Recognition of a Christensenella UPF0102 protein by a nanobody

A surface rich in glutamine poses an awkward problem for a binder. Its amide groups are already well served by water, so a partner must replace the hydrogen bonds it displaces while finding enough nonpolar surface to bury. The site on the UPF0102 protein HMPREF3293_02274 from Christensenella was of this kind, mixing helical glutamines with aliphatic side chains and charged loop residues.

Target sequence: MTDAMRLGKAGENMVCRYVLQKGMKLLARNYRAGKGEVDLIALDGKTVVFIEVKTRSNMNFGTAAEAVGYRKQQILIQTAQRYIAEHRLYDSNIRFDVAEVYPKEGSRLNYIENAFGVN

Starting nanobody sequence: EVQLVESGGGLVQPGGSLTLSCAASGFISSNNIMAWYRQAPGKKRELVAGITYFGIAIYADSVKGRFTISRDNAKNSVYLQMNSLRAEDTAVYYCAAIEGNFITQRSNFDYWGQGTLVTVSS

Computed backbone of the complex, before any changes:
């Protein structure tokens, strides 16, 4: 496992703990379908939450929410649609969140609800 | 204005197959969703199947495994392949569309075709 893979795994674990602490139920990790992947999928009440995890190495800081560009958003939306179809969750509310994590800087986490939406 | 024209309806025997087509024009963007609804006499209009621009489909429970929705984005057309037809599939089938990138059972469709009749009878 490369250092980048270890850092990414640590970041995902941090977000996983965060969502559980918030009272969400974890539904899936690293869900892959079609051309996309969703890092974490959780249930917050009756809302299915699709979470993109952006892990930073502490070298340079920026906003993770600004880094999820239009193309990536479209891939995430398509992947979410596949998850909804696969699990027949057609009447659920959905939400897209972004978690920015800094595992090496005191394990900081910046969690952004409703980072982007569907059309 | 988006316009939708359905075709392919007709009379078919139980257990038979039929393909419905819908040609669309006038979309502003390639972010559009197309769907098939049906309405039997005295019943509410119900979603049969929907498909996103990128080909992800959803289906009503009553048709899953028997019907397949597909689309051809180059022709702005959507198709409904109906297999193993039953008498309860008898209805007017409507093509519907909306500008958008995500579909649920709560989606409100803006554009509708005139409908095509499918009758399943022996």
């Amino acid at each position: 496992m490369t250092d980048a893979m270890r850092l990414g795994k640590a970041g995902e674990n941090m977000v996983c703990r965060y969502v559980l602490q918030k009272g969400m139920k974890l539904l899936a990790r690293n869900y892959r379908a079609g051309k996309g992947e969703v890092d974490l999928i959780a249930l917050d009440g009756k809302t299915v939450v699709f979470i993109e995890v952006k892990t930073r190495s502490n070298m340079n800081f920026g906003t993770a929410a600004e880094a999820v560009g239009y193309r990536k958003q479209q891939i995430l939306i398509q992947t979410a649609q596949r998850y909804i179809a696969e699990h027949r969750l057609y009447d659920s509310n959905i939400r897209f969140d972004v978690a920015e994590v800094y595992p090496k800087e005191g394990s900081r986490l910046n969690y952004i609800e409703n980072a982007f939406g569907v059309n | 204005e988006v316009q939708l024209v359905e075709s392919g309806g007709g009379l078919v025997q139980p257990g038979g197959s039929l393909t419905l087509s819908c040609a669309a024009s006038g979309f502003i963007s390639s972010n559009n969703i197309m769907a098939w609804y049906r309405q039997a006499p005295g019943k509410k209009r119900e979603l049969v199947a929907g498909i996103t621009y990128f080909g992800i489909a959803i289906y009503a429970d009553s048709v899953k495994g028997r019907f397949t929705i597909s689309r051809d984005n180059a022709k702005n057309s959507v198709y409904l392949q109906m297999n193993s037809l039953r008498a309860e599939d008898t209805a007017v089938y409507y093509c519907a569309a909306i500008e958008g990138n995500f579909i649920t059972q709560r989606s409100n469709f803006d554009y509708w075709g005139q409908g095509t009749l499918v009758t399943v009878s022996s």

All structures and binding outcomes here were computed predictions, untested by experiment. Residues are numbered sequentially along each chain, without an antibody numbering scheme.

In the starting model, the nanobody's CDR2 loop lay against target Gln78, Gln81, Arg82 and Tyr90, while framework Asp61 formed a salt bridge with target Arg88. CDR3 reached the target's helix, its segment from Tyr90 to Ile94 and its C terminus. Each variant was made from, and compared with, the best design up to that point, called the parent sequence.

The predicted outcome of I56T, in CDR2, was a loss of binding. Ile56 had rested against target Gln78, Gln81 and Arg82, and the threonine variant could not be placed reliably. Threonine keeps the branched shape but is smaller and more polar, which suggested that the hydrocarbon stems of these target residues needed a nonpolar partner.

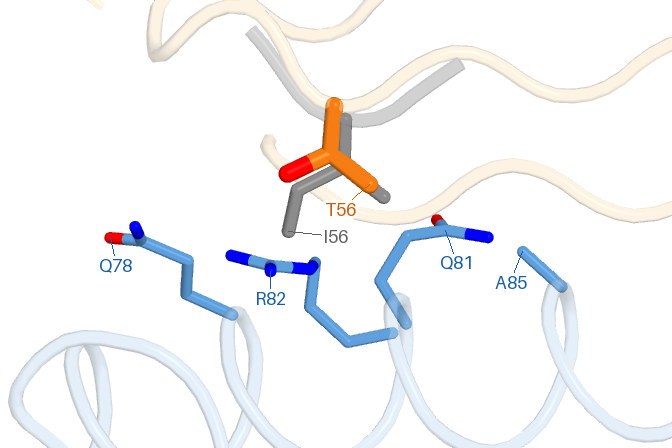
The I56T edit, with the old side chain in gray, the new one in orange and target Gln78, Gln81, Arg82 and Ala85 in blue. The close-ups each come from a single predicted structure, whose polar contacts are dashed; the description keeps to bonds found in a majority of the models.

As a result of R106H, in CDR3, modelled affinity was neither gained nor lost. Arg106 had hydrogen-bonded to target Asn93 and the backbone of Asp91. Histidine kept the backbone bond and exchanged the other for packing against Asp91, apparently an even trade. The parent sequence retained arginine.

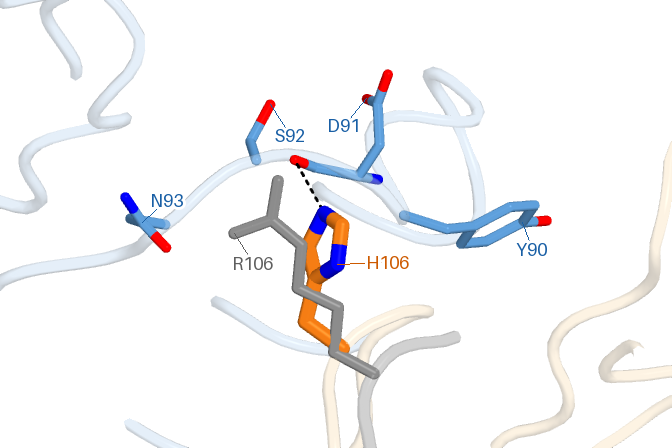
The R106H edit beside target Tyr90, Asp91, Ser92 and Asn93.

Against the target, the CDR2 variant A57I was predicted to perform worse than the parent sequence. Ala57 had only grazed target Ala85, and with isoleucine no dependable binding arrangement emerged. So slight a contact did not explain the loss, although the larger side chain may have disturbed the loop.

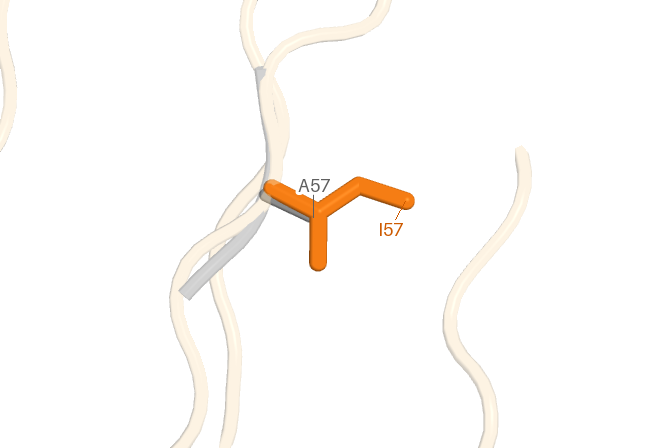
The A57I edit, with no target residue near enough to be drawn.

The computed outcome of F54M and F102V together was weaker binding. In the parent sequence, Phe54 of CDR2 leaned on target Gln78, while Phe102 of CDR3 sat among target Ile77, Ala80, Gln81, Ile84, Ile94 and Val118. The variant's position on the target was uncertain. Valine would probably underfill that largely hydrophobic pocket, but the effects of the two edits could not be separated.

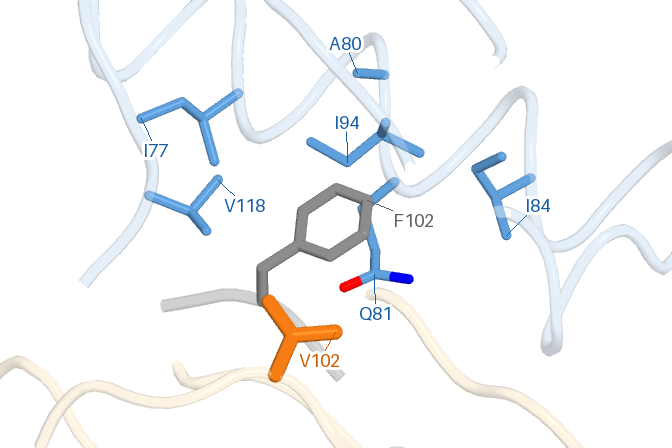
The F102V edit, laid onto the parent's pose among target Ile77, Ala80, Gln81, Ile84, Ile94 and Val118.

With I56H, predicted affinity was lost. The packing of Ile56 against target Gln78, Gln81 and Arg82 again gave way to an ill-defined complex. A small hydroxyl-bearing residue and a polar ring had both fallen short, consistent with a preference for aliphatic bulk, and the starting design remained the parent sequence.

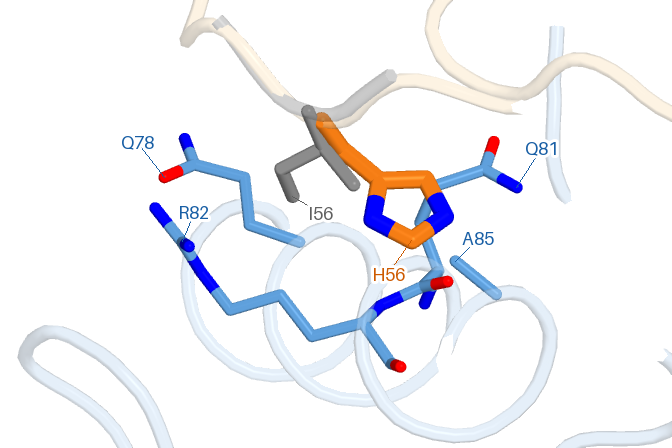
The I56H edit, laid onto the parent's pose beside target Gln78, Gln81, Arg82 and Ala85.

The CDR3 variant N101R performed better than the parent sequence in the predictions. Asn101 had touched target Ile77 and Asn119 and bonded to the latter's backbone. Arginine kept the Ile77 contact, packed against Val118 and hydrogen-bonded to Gln73, Gln74 and the backbone of Gly117 and Val118, with its own main chain also bonding to that of Val118. Elsewhere, Asn31 of CDR1 gained hydrogen bonds to target Tyr70 and Gln74. Arginine's length and multiple donors appeared to let it bridge the helix and the C-terminal tail, and the edit was carried forward.

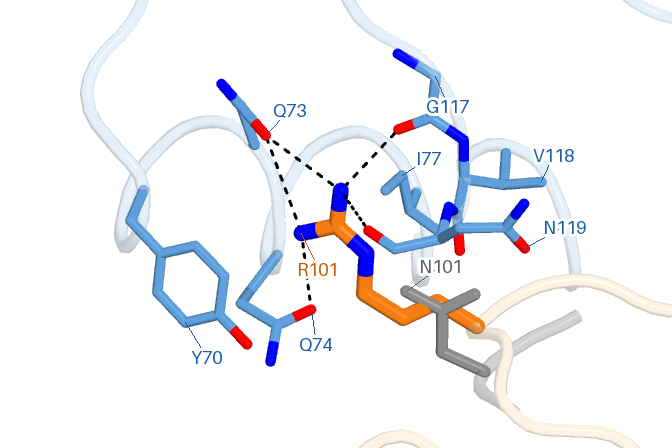
The N101R edit among target Tyr70, Gln73, Gln74, Ile77, Gly117, Val118 and Asn119.

The outcome of F54L was a large loss of predicted binding. Phe54 had lain against target Gln78, whereas the leucine variant found no convincing placement. Hydrophobicity alone seemed insufficient here, perhaps because a flat ring covers a glutamine side chain better than a branched group does. Phenylalanine stayed.

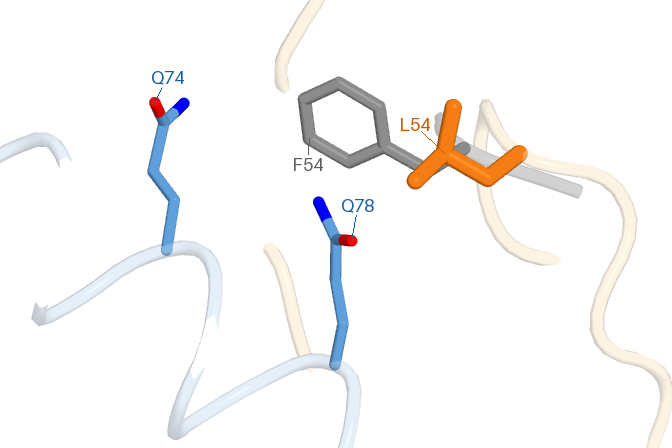
The F54L edit beside target Gln74 and Gln78.

As a result of I98K, in CDR3, computed affinity rose sharply. Ile98 had made no consistent contact with the target, and lysine only brushed Asn119, so direct contacts did not account for the gain. A positive charge near the target's C-terminal carboxylate was one possible cause. Lys98 joined the parent sequence.

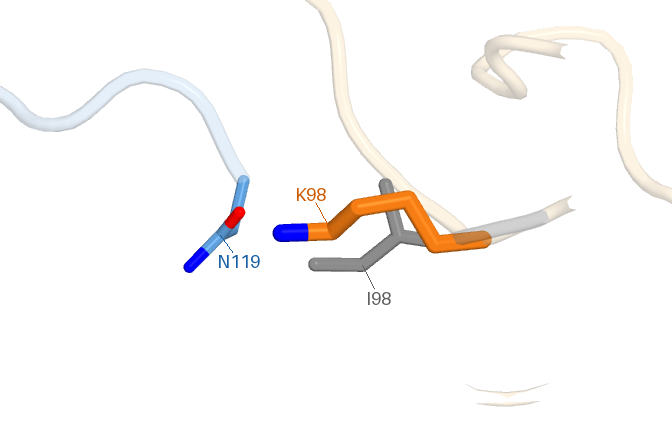
The I98K edit near target Asn119.

The CDR2 variant Y59L was predicted to perform on par with the parent sequence. The main chain of Tyr59 had hydrogen-bonded to target Arg88, while leucine showed only a glancing contact with target Tyr90. Neither side chain seemed to contribute much to the interface, and this variant was set aside.

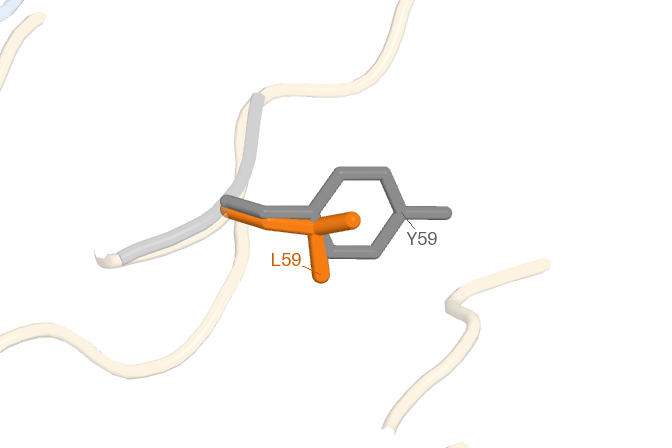
The Y59L edit, with no target residue within drawing range.

The modelled outcome of G100R, in CDR3, was a severe loss of binding. Gly100 had been in light contact with target Val118 and Asn119, and arginine left the complex without a reliable geometry. A long, charged side chain may have been hard to accommodate so close to the target's tail, and the edit was dropped.

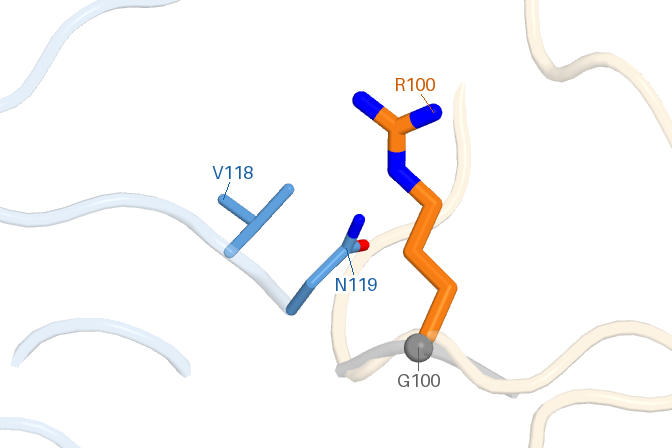
The G100R edit beside target Val118 and Asn119.

With G100S, predicted affinity was gained. Serine, like glycine, only skimmed target Val118 and Asn119, so the contacts offered little explanation. Set beside the arginine result, this suggested room for a small polar group, which might also have steadied the loop. Ser100 was carried forward.

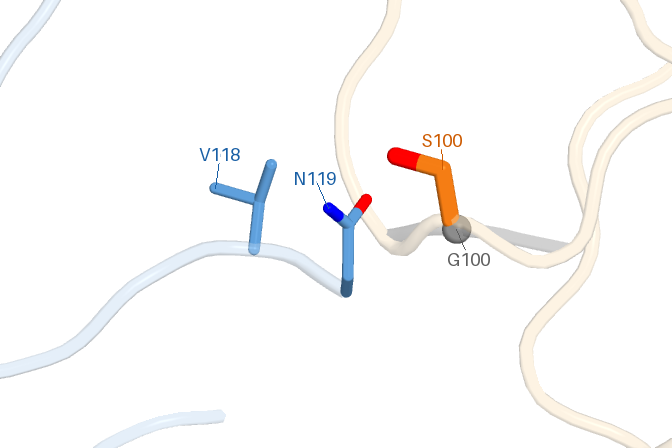
The G100S edit beside target Val118 and Asn119.

Against the target, the CDR2 variant I58V was computed to perform worse than the parent sequence. Ile58 had spanned target Ala85 and Tyr90, but valine reached only Tyr90, and the neighbouring Tyr59 lost its backbone hydrogen bond to target Arg88. The extra carbon of isoleucine appeared to help seat this edge of the interface, and Ile58 was retained.

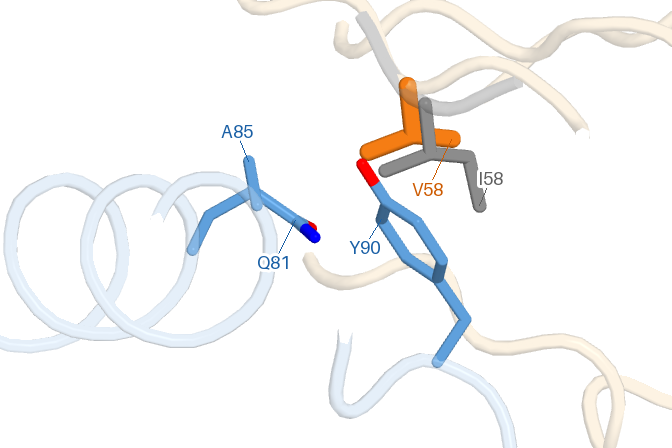
The I58V edit beside target Gln81, Ala85 and Tyr90.

The predicted outcome of Y59L combined with the CDR3 edit S107T was a gain in binding. Leu59 preserved the backbone bond to target Arg88, and neither serine nor threonine at position 107 made lasting contact with the target. Binder Arg106 lost its bond to the backbone of target Asp91. These changes did not explain the improvement. Y59L alone had been neutral in an earlier parent sequence, but S107T was not tested alone, so the credit went to the pair and both were kept.

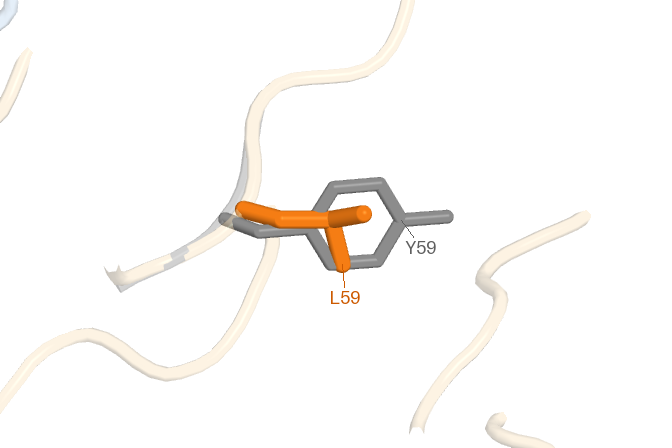
The Y59L edit of the paired variant, with no target residue close enough to appear.

As a result of F102Y, modelled affinity fell steeply. Tyrosine kept the contacts of Phe102 with target Ile77, Gln81, Ile84, Ile94 and Val118 but lost Ala80. Binder Ile58 and Arg106 also came away from target Ala85 and Ser92, respectively, although Arg101 gained a bond to the backbone of target Asn119. The added hydroxyl was probably costly to bury and may have shifted the ring in its pocket. The parent sequence kept phenylalanine.

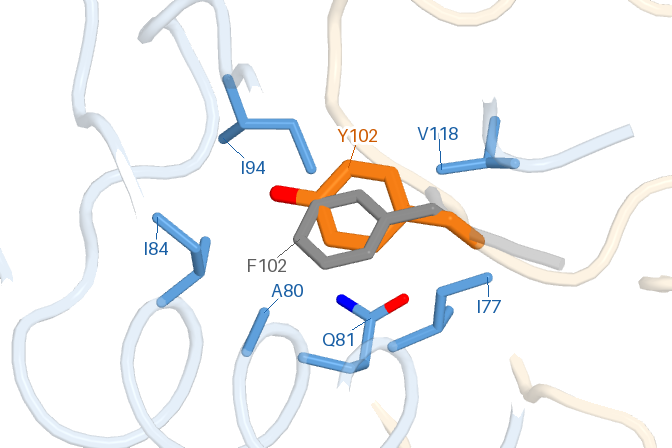
The F102Y edit among target Ile77, Ala80, Gln81, Ile84, Ile94 and Val118.

The F102H variant was predicted to perform far worse than the parent sequence. Where Phe102 had nestled between the target's helix, Ile94 and Val118, histidine yielded no trustworthy complex. Its smaller, more polar ring presumably suited the aliphatic lining poorly, implying, as tyrosine had, that aromatic character alone was not enough.

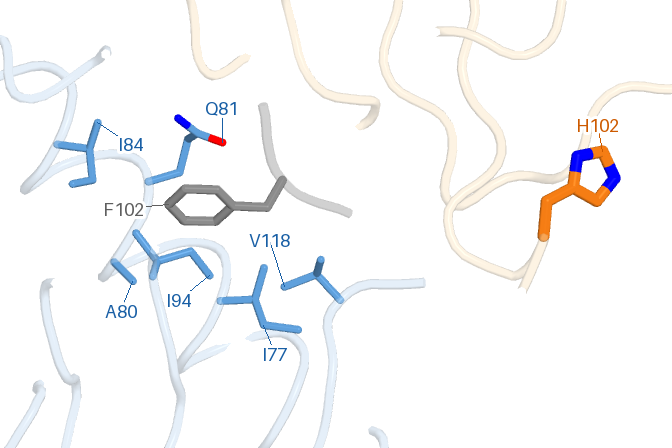
The F102H edit, laid onto the parent's pose among target Ile77, Ala80, Gln81, Ile84, Ile94 and Val118.

The best design of the series carried Y59L, I98K, G100S, N101R and S107T. Its interface was modelled with confidence, and its predicted binding was far better than that of the starting nanobody.

Final nanobody sequence: EVQLVESGGGLVQPGGSLTLSCAASGFISSNNIMAWYRQAPGKKRELVAGITYFGIAILADSVKGRFTISRDNAKNSVYLQMNSLRAEDTAVYYCAAKESRFITQRTNFDYWGQGTLVTVSS

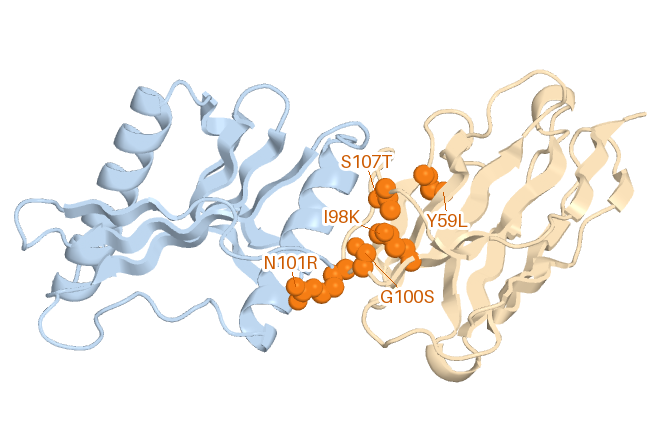
The final complex, with the target in pale blue, the nanobody in pale orange and the side chains that differ from the start as orange spheres.

Overall, the predictions favored a nonpolar centre bordered by hydrogen bonds. On the binder, this meant phenylalanine at 102 for the hydrophobic pocket, phenylalanine at 54 over target Gln78, and isoleucines at 56 and 58 along the helix and against target Tyr90. Near the target's tail they favored a bridging arginine at 101, lysine at 98 and a small serine at 100, which in the final model hydrogen-bonded to target Asn119. The border also included the bonds from binder Asn31 and salt bridges from binder Asp61 and Arg106 to target Arg88 and Asp91, respectively. Position 106 tolerated histidine, and Leu59 with Thr107 was preferred for reasons that remained unclear. The predictions argued against polar rings at 102, leucine at 54, polar residues at 56, a shorter side chain at 58 and bulky ones at 57 or 100.